# A helical minibinder against an ABM domain-containing protein

The starting design is a 64-residue helical minibinder that lays its third helix across the helices and strands of its target, an ABM domain-containing protein.

Target sequence: MSVVRIVRFKADPADTEEMLVRRAAMVDVVRAKVPGLVEARLSRLEDGTWMDQWHYRTPEDAAAAVADADRHPEVRAAFALVTDPVGEMAEIVDVR

Starting design: SKTILEKWNEIKAESPNGAGSDEEIKAVEKVVSGGKVDSLDDRFILFLLKELLNILKIKKAMRQ

Structure prediction before any mutation:
Amino acid sequence: MSVVRIVRFKADPADTEEMLVRRAAMVDVVRAKVPGLVEARLSRLEDGTWMDQWHYRTPEDAAAAVADADRHPEVRAAFALVTDPVGEMAEIVDVR
Amino acid sequence: SKTILEKWNEIKAESPNGAGSDEEIKAVEKVVSGGKVDSLDDRFILFLLKELLNILKIKKAMRQ
Repeated sequence: MSVVRIVRFKADPADTEEMLVRRAAMVDVVRAKVPGLVEARLSRLEDGTWMDQWHYRTPEDAAAAVADADRHPEVRAAFALVTDPVGEMAEIVDVR
Repeated sequence: SKTILEKWNEIKAESPNGAGSDEEIKAVEKVVSGGKVDSLDDRFILFLLKELLNILKIKKAMRQ
């Protein structure tokens, strides 16, 4: 049973390029440690809010990623450009 | 008193399998509500705690 971690956040528009660079490094590190990370998709909503969706094969994969996250400077570096993050987790019920 | 990072490490040690029990959820909720945020690192660890809470809740829902 797969799950998606959904995080909505703000970031300074002037930081967009740097945020994307740091995010790429973060995704690479997390995927290397947690092969169950299937996809990390970043979207921008109409009001400029970012919505990041991380698809994991299992909730255990998501838990492993969270438990290890504080050990990676790349994750801290990406988080440093983020403000007002709000997260939720959902079961993926259907994909076509 | 313990830092939010120390509390985070204790939770990981006490619940290595994270089954999503009511006891686990209550324990994490207590740390989240009592967490004092003095630094960027505290904000980061608090966010990770909230992410763990979300995972435990979805695991609980899936057992029912």

Along that helix, binder Phe44, Phe47, Leu48, Ile55 and Ile58 make nonpolar contacts, while Asp41, Glu51 and Lys59 form salt bridges with target Arg76, Arg5 and Glu60, respectively. From the first helix, binder Trp8 and Lys12 reach target Ala67 and Asp70. All structures and binding outcomes here are computed from models of the complex, not measured.

## The face of the third helix

The first mutant combines Phe44Asn, Ile55Arg and Met62Glu, and is predicted to bind much more weakly than the starting design. Phe44 originally rests against target Val75, Arg76 and Phe79, Ile55 against Ala62, Ala63, Val66 and Met89, and Met62 against Met1 and Pro59. The mutant cannot be placed reliably on the target. Polar replacements probably suit these largely nonpolar patches poorly, though their effects cannot be separated.

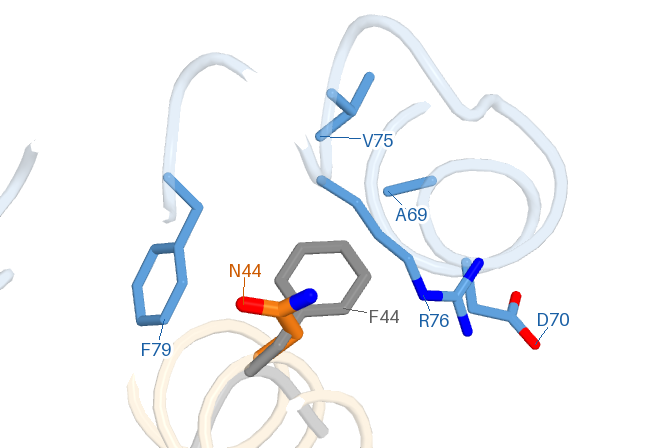
Phe44Asn, overlaid on the starting pose near target Val75, Arg76 and Phe79, with the old side chain gray, the new one orange and target residues blue. Only one of the repeated predictions is pictured each time, with dashes for its possible hydrogen bonds; only those that persist from model to model count as bonds in the text.

With Asp41Glu, the model predicts tighter binding. Both acids form a salt bridge with target Arg76, but the longer glutamate may reach it more comfortably. Binder Met62 also gains contact with target Glu91. This mutant becomes the running best.

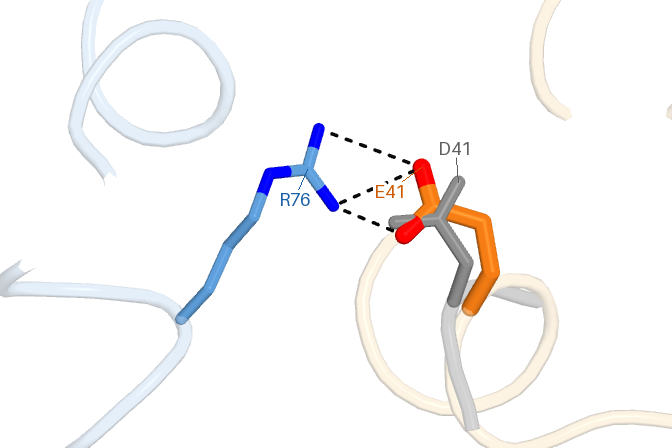
Asp41Glu beside target Arg76.

Adding Pro16Val, Leu40Ala and Ile58Leu tightens predicted binding again, and all three are carried forward. Val16, in a binder loop, meets target Ala63 and Ala67, where proline had no steady contact. Leu58 keeps isoleucine's contacts with target Met89, Ala90 and Glu91 and adds Val3, while Ala40 gives up leucine's contacts with target Phe79 and Ala80. The new nonpolar packing may outweigh that loss.

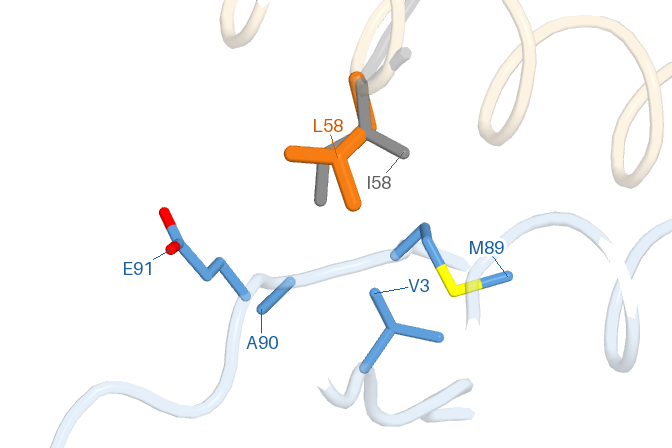
Ile58Leu among target Val3, Met89, Ala90 and Glu91.

## The surface around target Asp70 and Arg76

The Lys12Leu mutant is predicted to bind more weakly than the running best. Lysine, although near the like charge of target Arg71, forms a salt bridge with Asp70 and a hydrogen bond to the Ala67 backbone. Leucine still touches Ala67 but can make neither polar interaction, and binder Trp8 loses its hydrogen bond to Asp70. These losses probably explain the result.

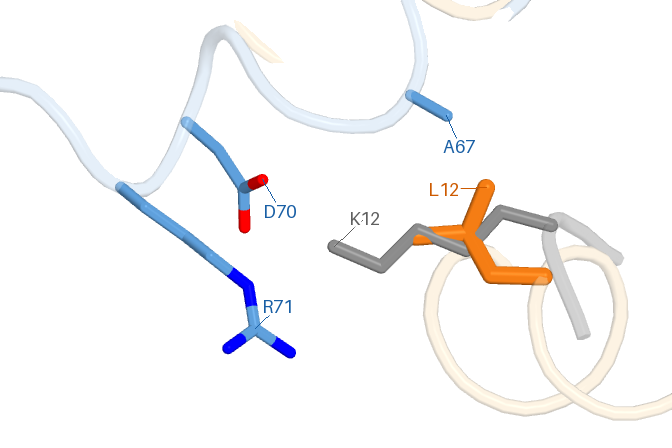
Lys12Leu near target Ala67, Asp70 and Arg71.

Together, Lys12Arg, Ile55Ala and Leu58Glu give much weaker predicted binding. Arg12 keeps the salt bridge to target Asp70 but loses Ala67. On the third helix, Ala55 retains only target Ala63, and Glu58 merely grazes Met89. Lost nonpolar packing is a plausible cause, so arginine itself cannot be judged here.

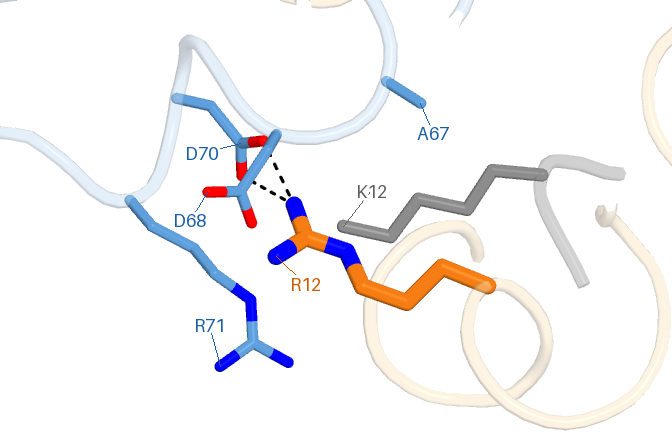
Lys12Arg near target Ala67, Asp68, Asp70 and Arg71.

Glu41Lys is expected to bind more weakly. The salt bridge with target Arg76 disappears, and lysine finds no lasting partner, perhaps because the two positive charges repel.

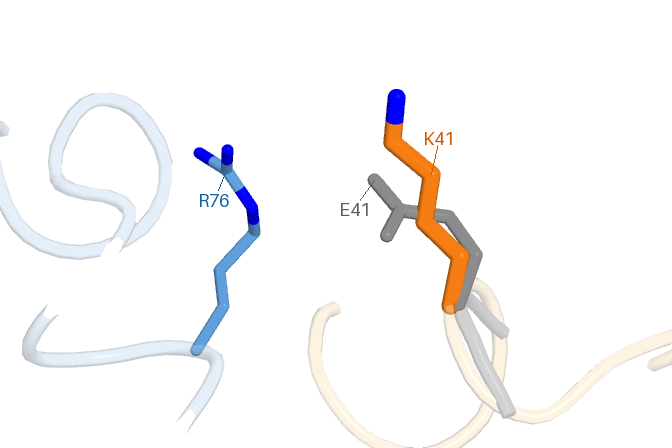
Glu41Lys with target Arg76.

For Leu48Val, the prediction is much weaker binding. Leucine spans target Val66, Ala69 and Asp70, whereas the shorter, β-branched valine reaches only Val66. Binder Trp8 and Lys12 lose contacts too, suggesting that leucine's reach helps seat both helices.

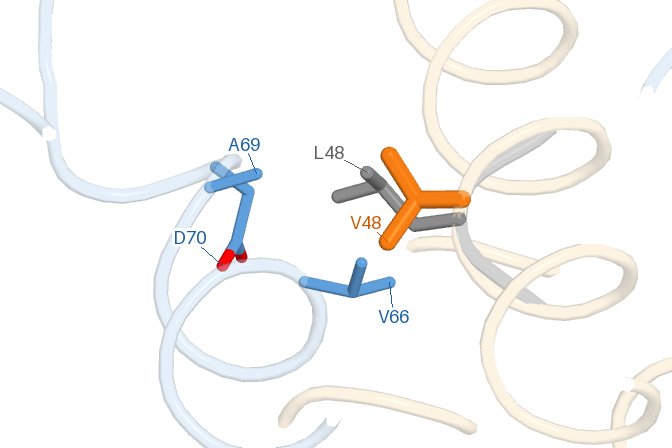
Leu48Val against target Val66, Ala69 and Asp70.

Phe44Arg is also predicted to bind much more weakly. Arginine gains a salt bridge with target Asp70, but loses the ring's contacts with Ala69 and Val75 and brings positive charge close to Arg76. The new ion pair apparently cannot replace aromatic packing.

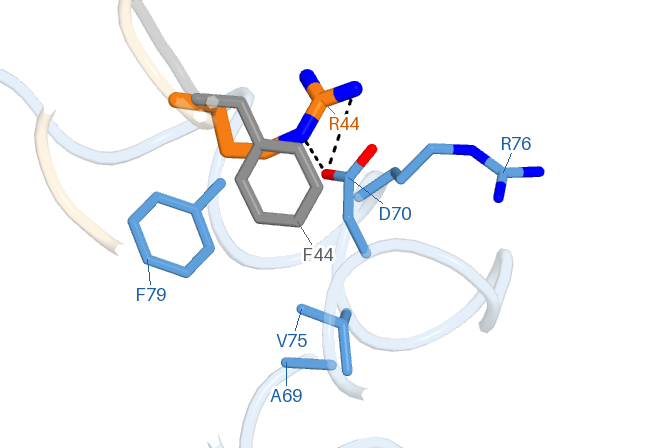
Phe44Arg among target Ala69, Asp70, Val75, Arg76 and Phe79.

A mutant carrying Leu5Tyr, Phe44Trp and Glu51Phe is predicted to bind far more weakly. Tyr5, like leucine, only brushes target Asp70, and Trp44 touches the same residues as phenylalanine. Phe51 adds contact with target Met89 but forfeits the salt bridge to Arg5, while binder Asn54 loses its hydrogen bond to the target Gly87 backbone. Either these polar losses or the extra bulk could be responsible.

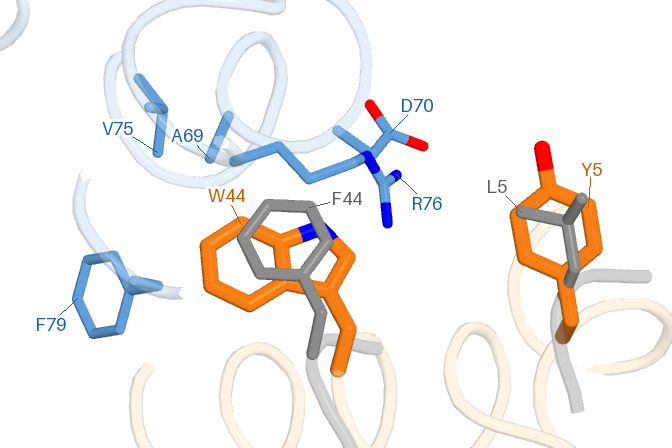
Phe44Trp and Leu5Tyr, with target Ala69, Asp70, Val75, Arg76 and Phe79.

Lys12Tyr, Leu48Trp and Leu58Phe in combination greatly weaken predicted binding. Tyr12 exchanges lysine's bonds to target Ala67 and Asp70 for a hydrogen bond to Asp68. Trp48 spreads onto target Arg5, Val75 and Phe79, and Phe58 adds Met1. However, binder Trp8 no longer packs against target Val66 and Ala67, so the large rings may displace the first helix. The running best stands.

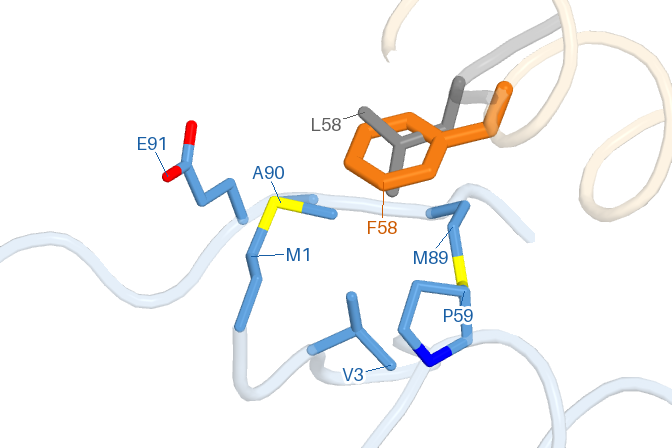
Leu58Phe near target Met1, Val3, Met89, Ala90 and Glu91.

## Behind the contact surface

Val28Ile, in the binder's second helix, is predicted to bind more tightly and is kept. Neither side chain makes steady contact with the target, although binder Ile55 now reaches target Pro59. The extra methylene may adjust packing within the binder, an indirect effect that the contacts cannot establish.

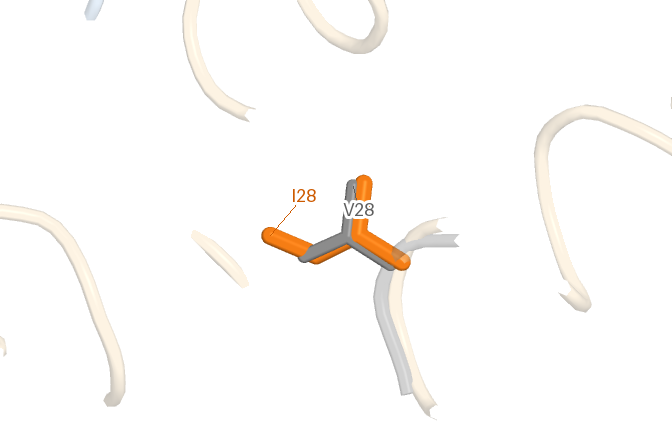
Val28Ile, with no target residue close enough to draw.

With Ser15Thr, Val32Ile and Gly35Ser added, predicted binding is tighter still, making this the running best. None of these positions holds a contact with the target before or after. Binder Leu52 newly meets target Ala63, but the contacts do not reveal which mutation matters.

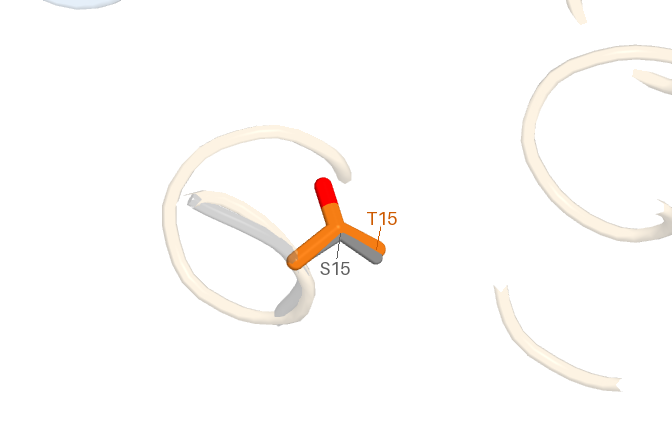
Ser15Thr, with no target residue within drawing range.

## The third helix and its polar edge

In this background, Phe44Arg is predicted to bind more weakly. Arginine loses phenylalanine's contact with target Val75, again sits near the positive Arg76, and this time forms no salt bridge with Asp70. The site appears to prefer an uncharged ring in both backgrounds.

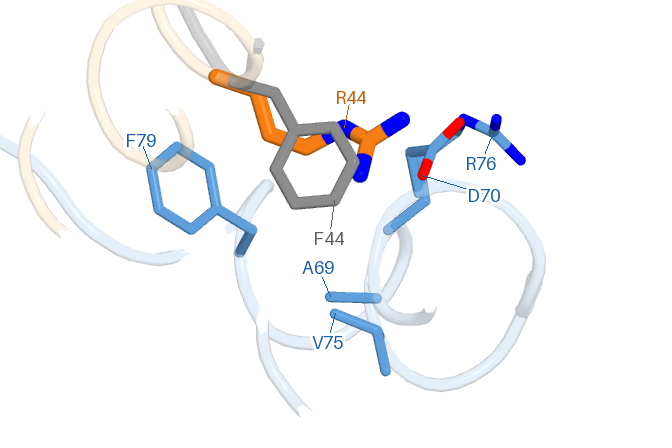
Phe44Arg near target Asp70, Val75, Arg76 and Phe79.

Combining Glu41Pro, Phe44Tyr and Ile55Leu yields much weaker predicted binding. Pro41 abandons the salt bridge with target Arg76 and, lacking a backbone NH, may disturb the helix. Tyr44 loses target Val75 and Arg76, and Leu55 loses Val66. Any of these could contribute.

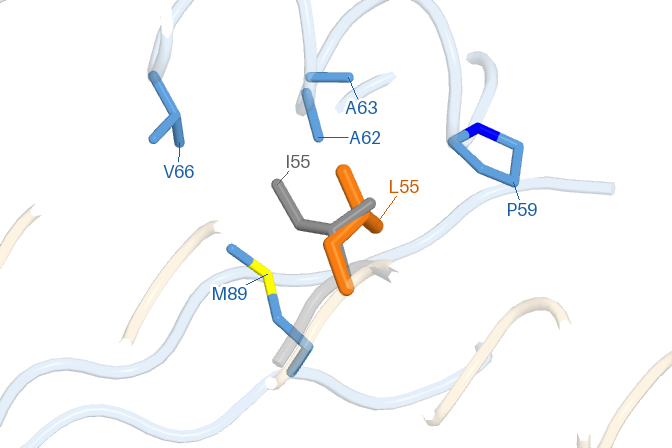
Ile55Leu among target Pro59, Ala62, Ala63, Val66 and Met89.

The mutant with Leu5Tyr, Ile45Ser and Ile55Leu is expected to bind more weakly. Tyr5 only skims target Asp70 and Arg76, and Ser45 loses isoleucine's marginal contact with Asp70. Leu55 again misses target Val66, which hints that isoleucine's shape fits better, although this mutation is never tested alone.

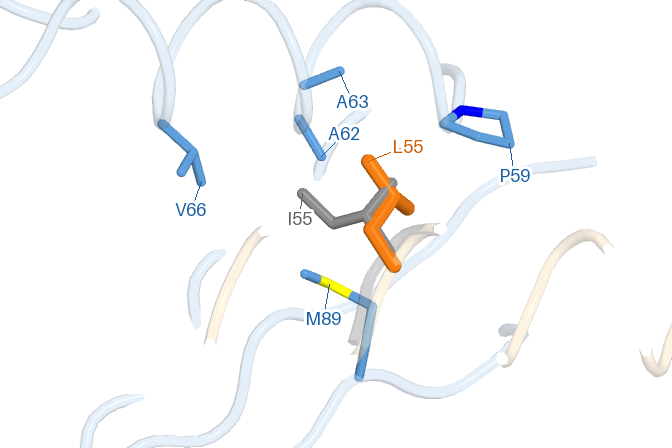
Ile55Leu with target Pro59, Ala62, Ala63, Val66 and Met89.

Glu41Leu is predicted to bind about as tightly as the running best, and is not adopted. Leucine replaces the salt bridge with packing against target Arg76, whose long side chain offers some nonpolar surface. Negative charge therefore seems dispensable here when another contact takes its place.

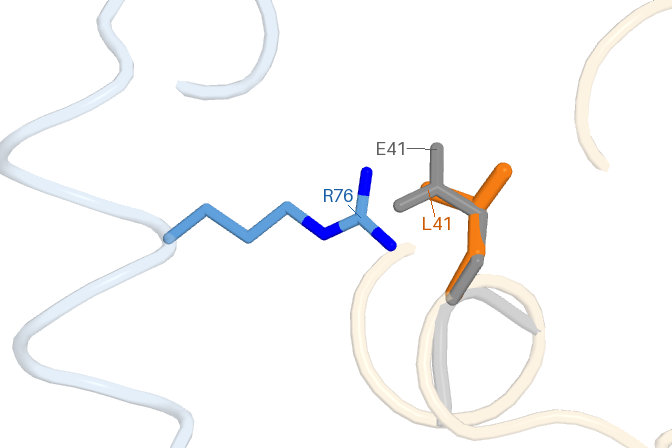
Glu41Leu beside target Arg76.

## What the target asks of a binder

The overall best design carries Ser15Thr, Pro16Val, Val28Ile, Val32Ile, Gly35Ser, Leu40Ala, Asp41Glu and Ile58Leu. Its interface is modeled with confidence, and it is predicted to bind much more tightly than the starting design.

Final design: SKTILEKWNEIKAETVNGAGSDEEIKAIEKVISGSKVDSAEDRFILFLLKELLNILKLKKAMRQ

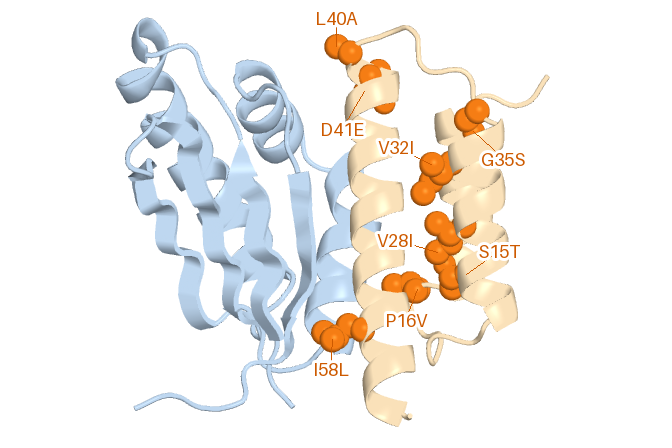
The final complex, with the target pale blue, the binder pale orange and side chains that differ from the start as orange spheres.

The predictions favor a nonpolar stripe along the binder's third helix. The clearest preferences are Phe44 against target Val75 and Phe79, and Leu48 across target Val66, Ala69 and Asp70. Ile55 on target Ala63, Val66 and Met89, and Leu58 on target Val3 and Met89, extend the stripe, though their support comes from combined mutations. Binder Trp8 and Phe47 also pack against the target but are never varied.

Around this stripe, the models favor Lys12 for its bonds to target Asp70 and the Ala67 backbone, and glutamate or leucine at binder position 41 beside target Arg76. The best design also retains the salt bridge from its Glu51 to target Arg5, and appears to benefit from isoleucine at position 28, behind the interface. The predictions argue against positive charge at binder positions 41 and 44 and a shortened side chain at 48. More tentatively, they discourage polar replacements in the stripe and adding several large rings at once.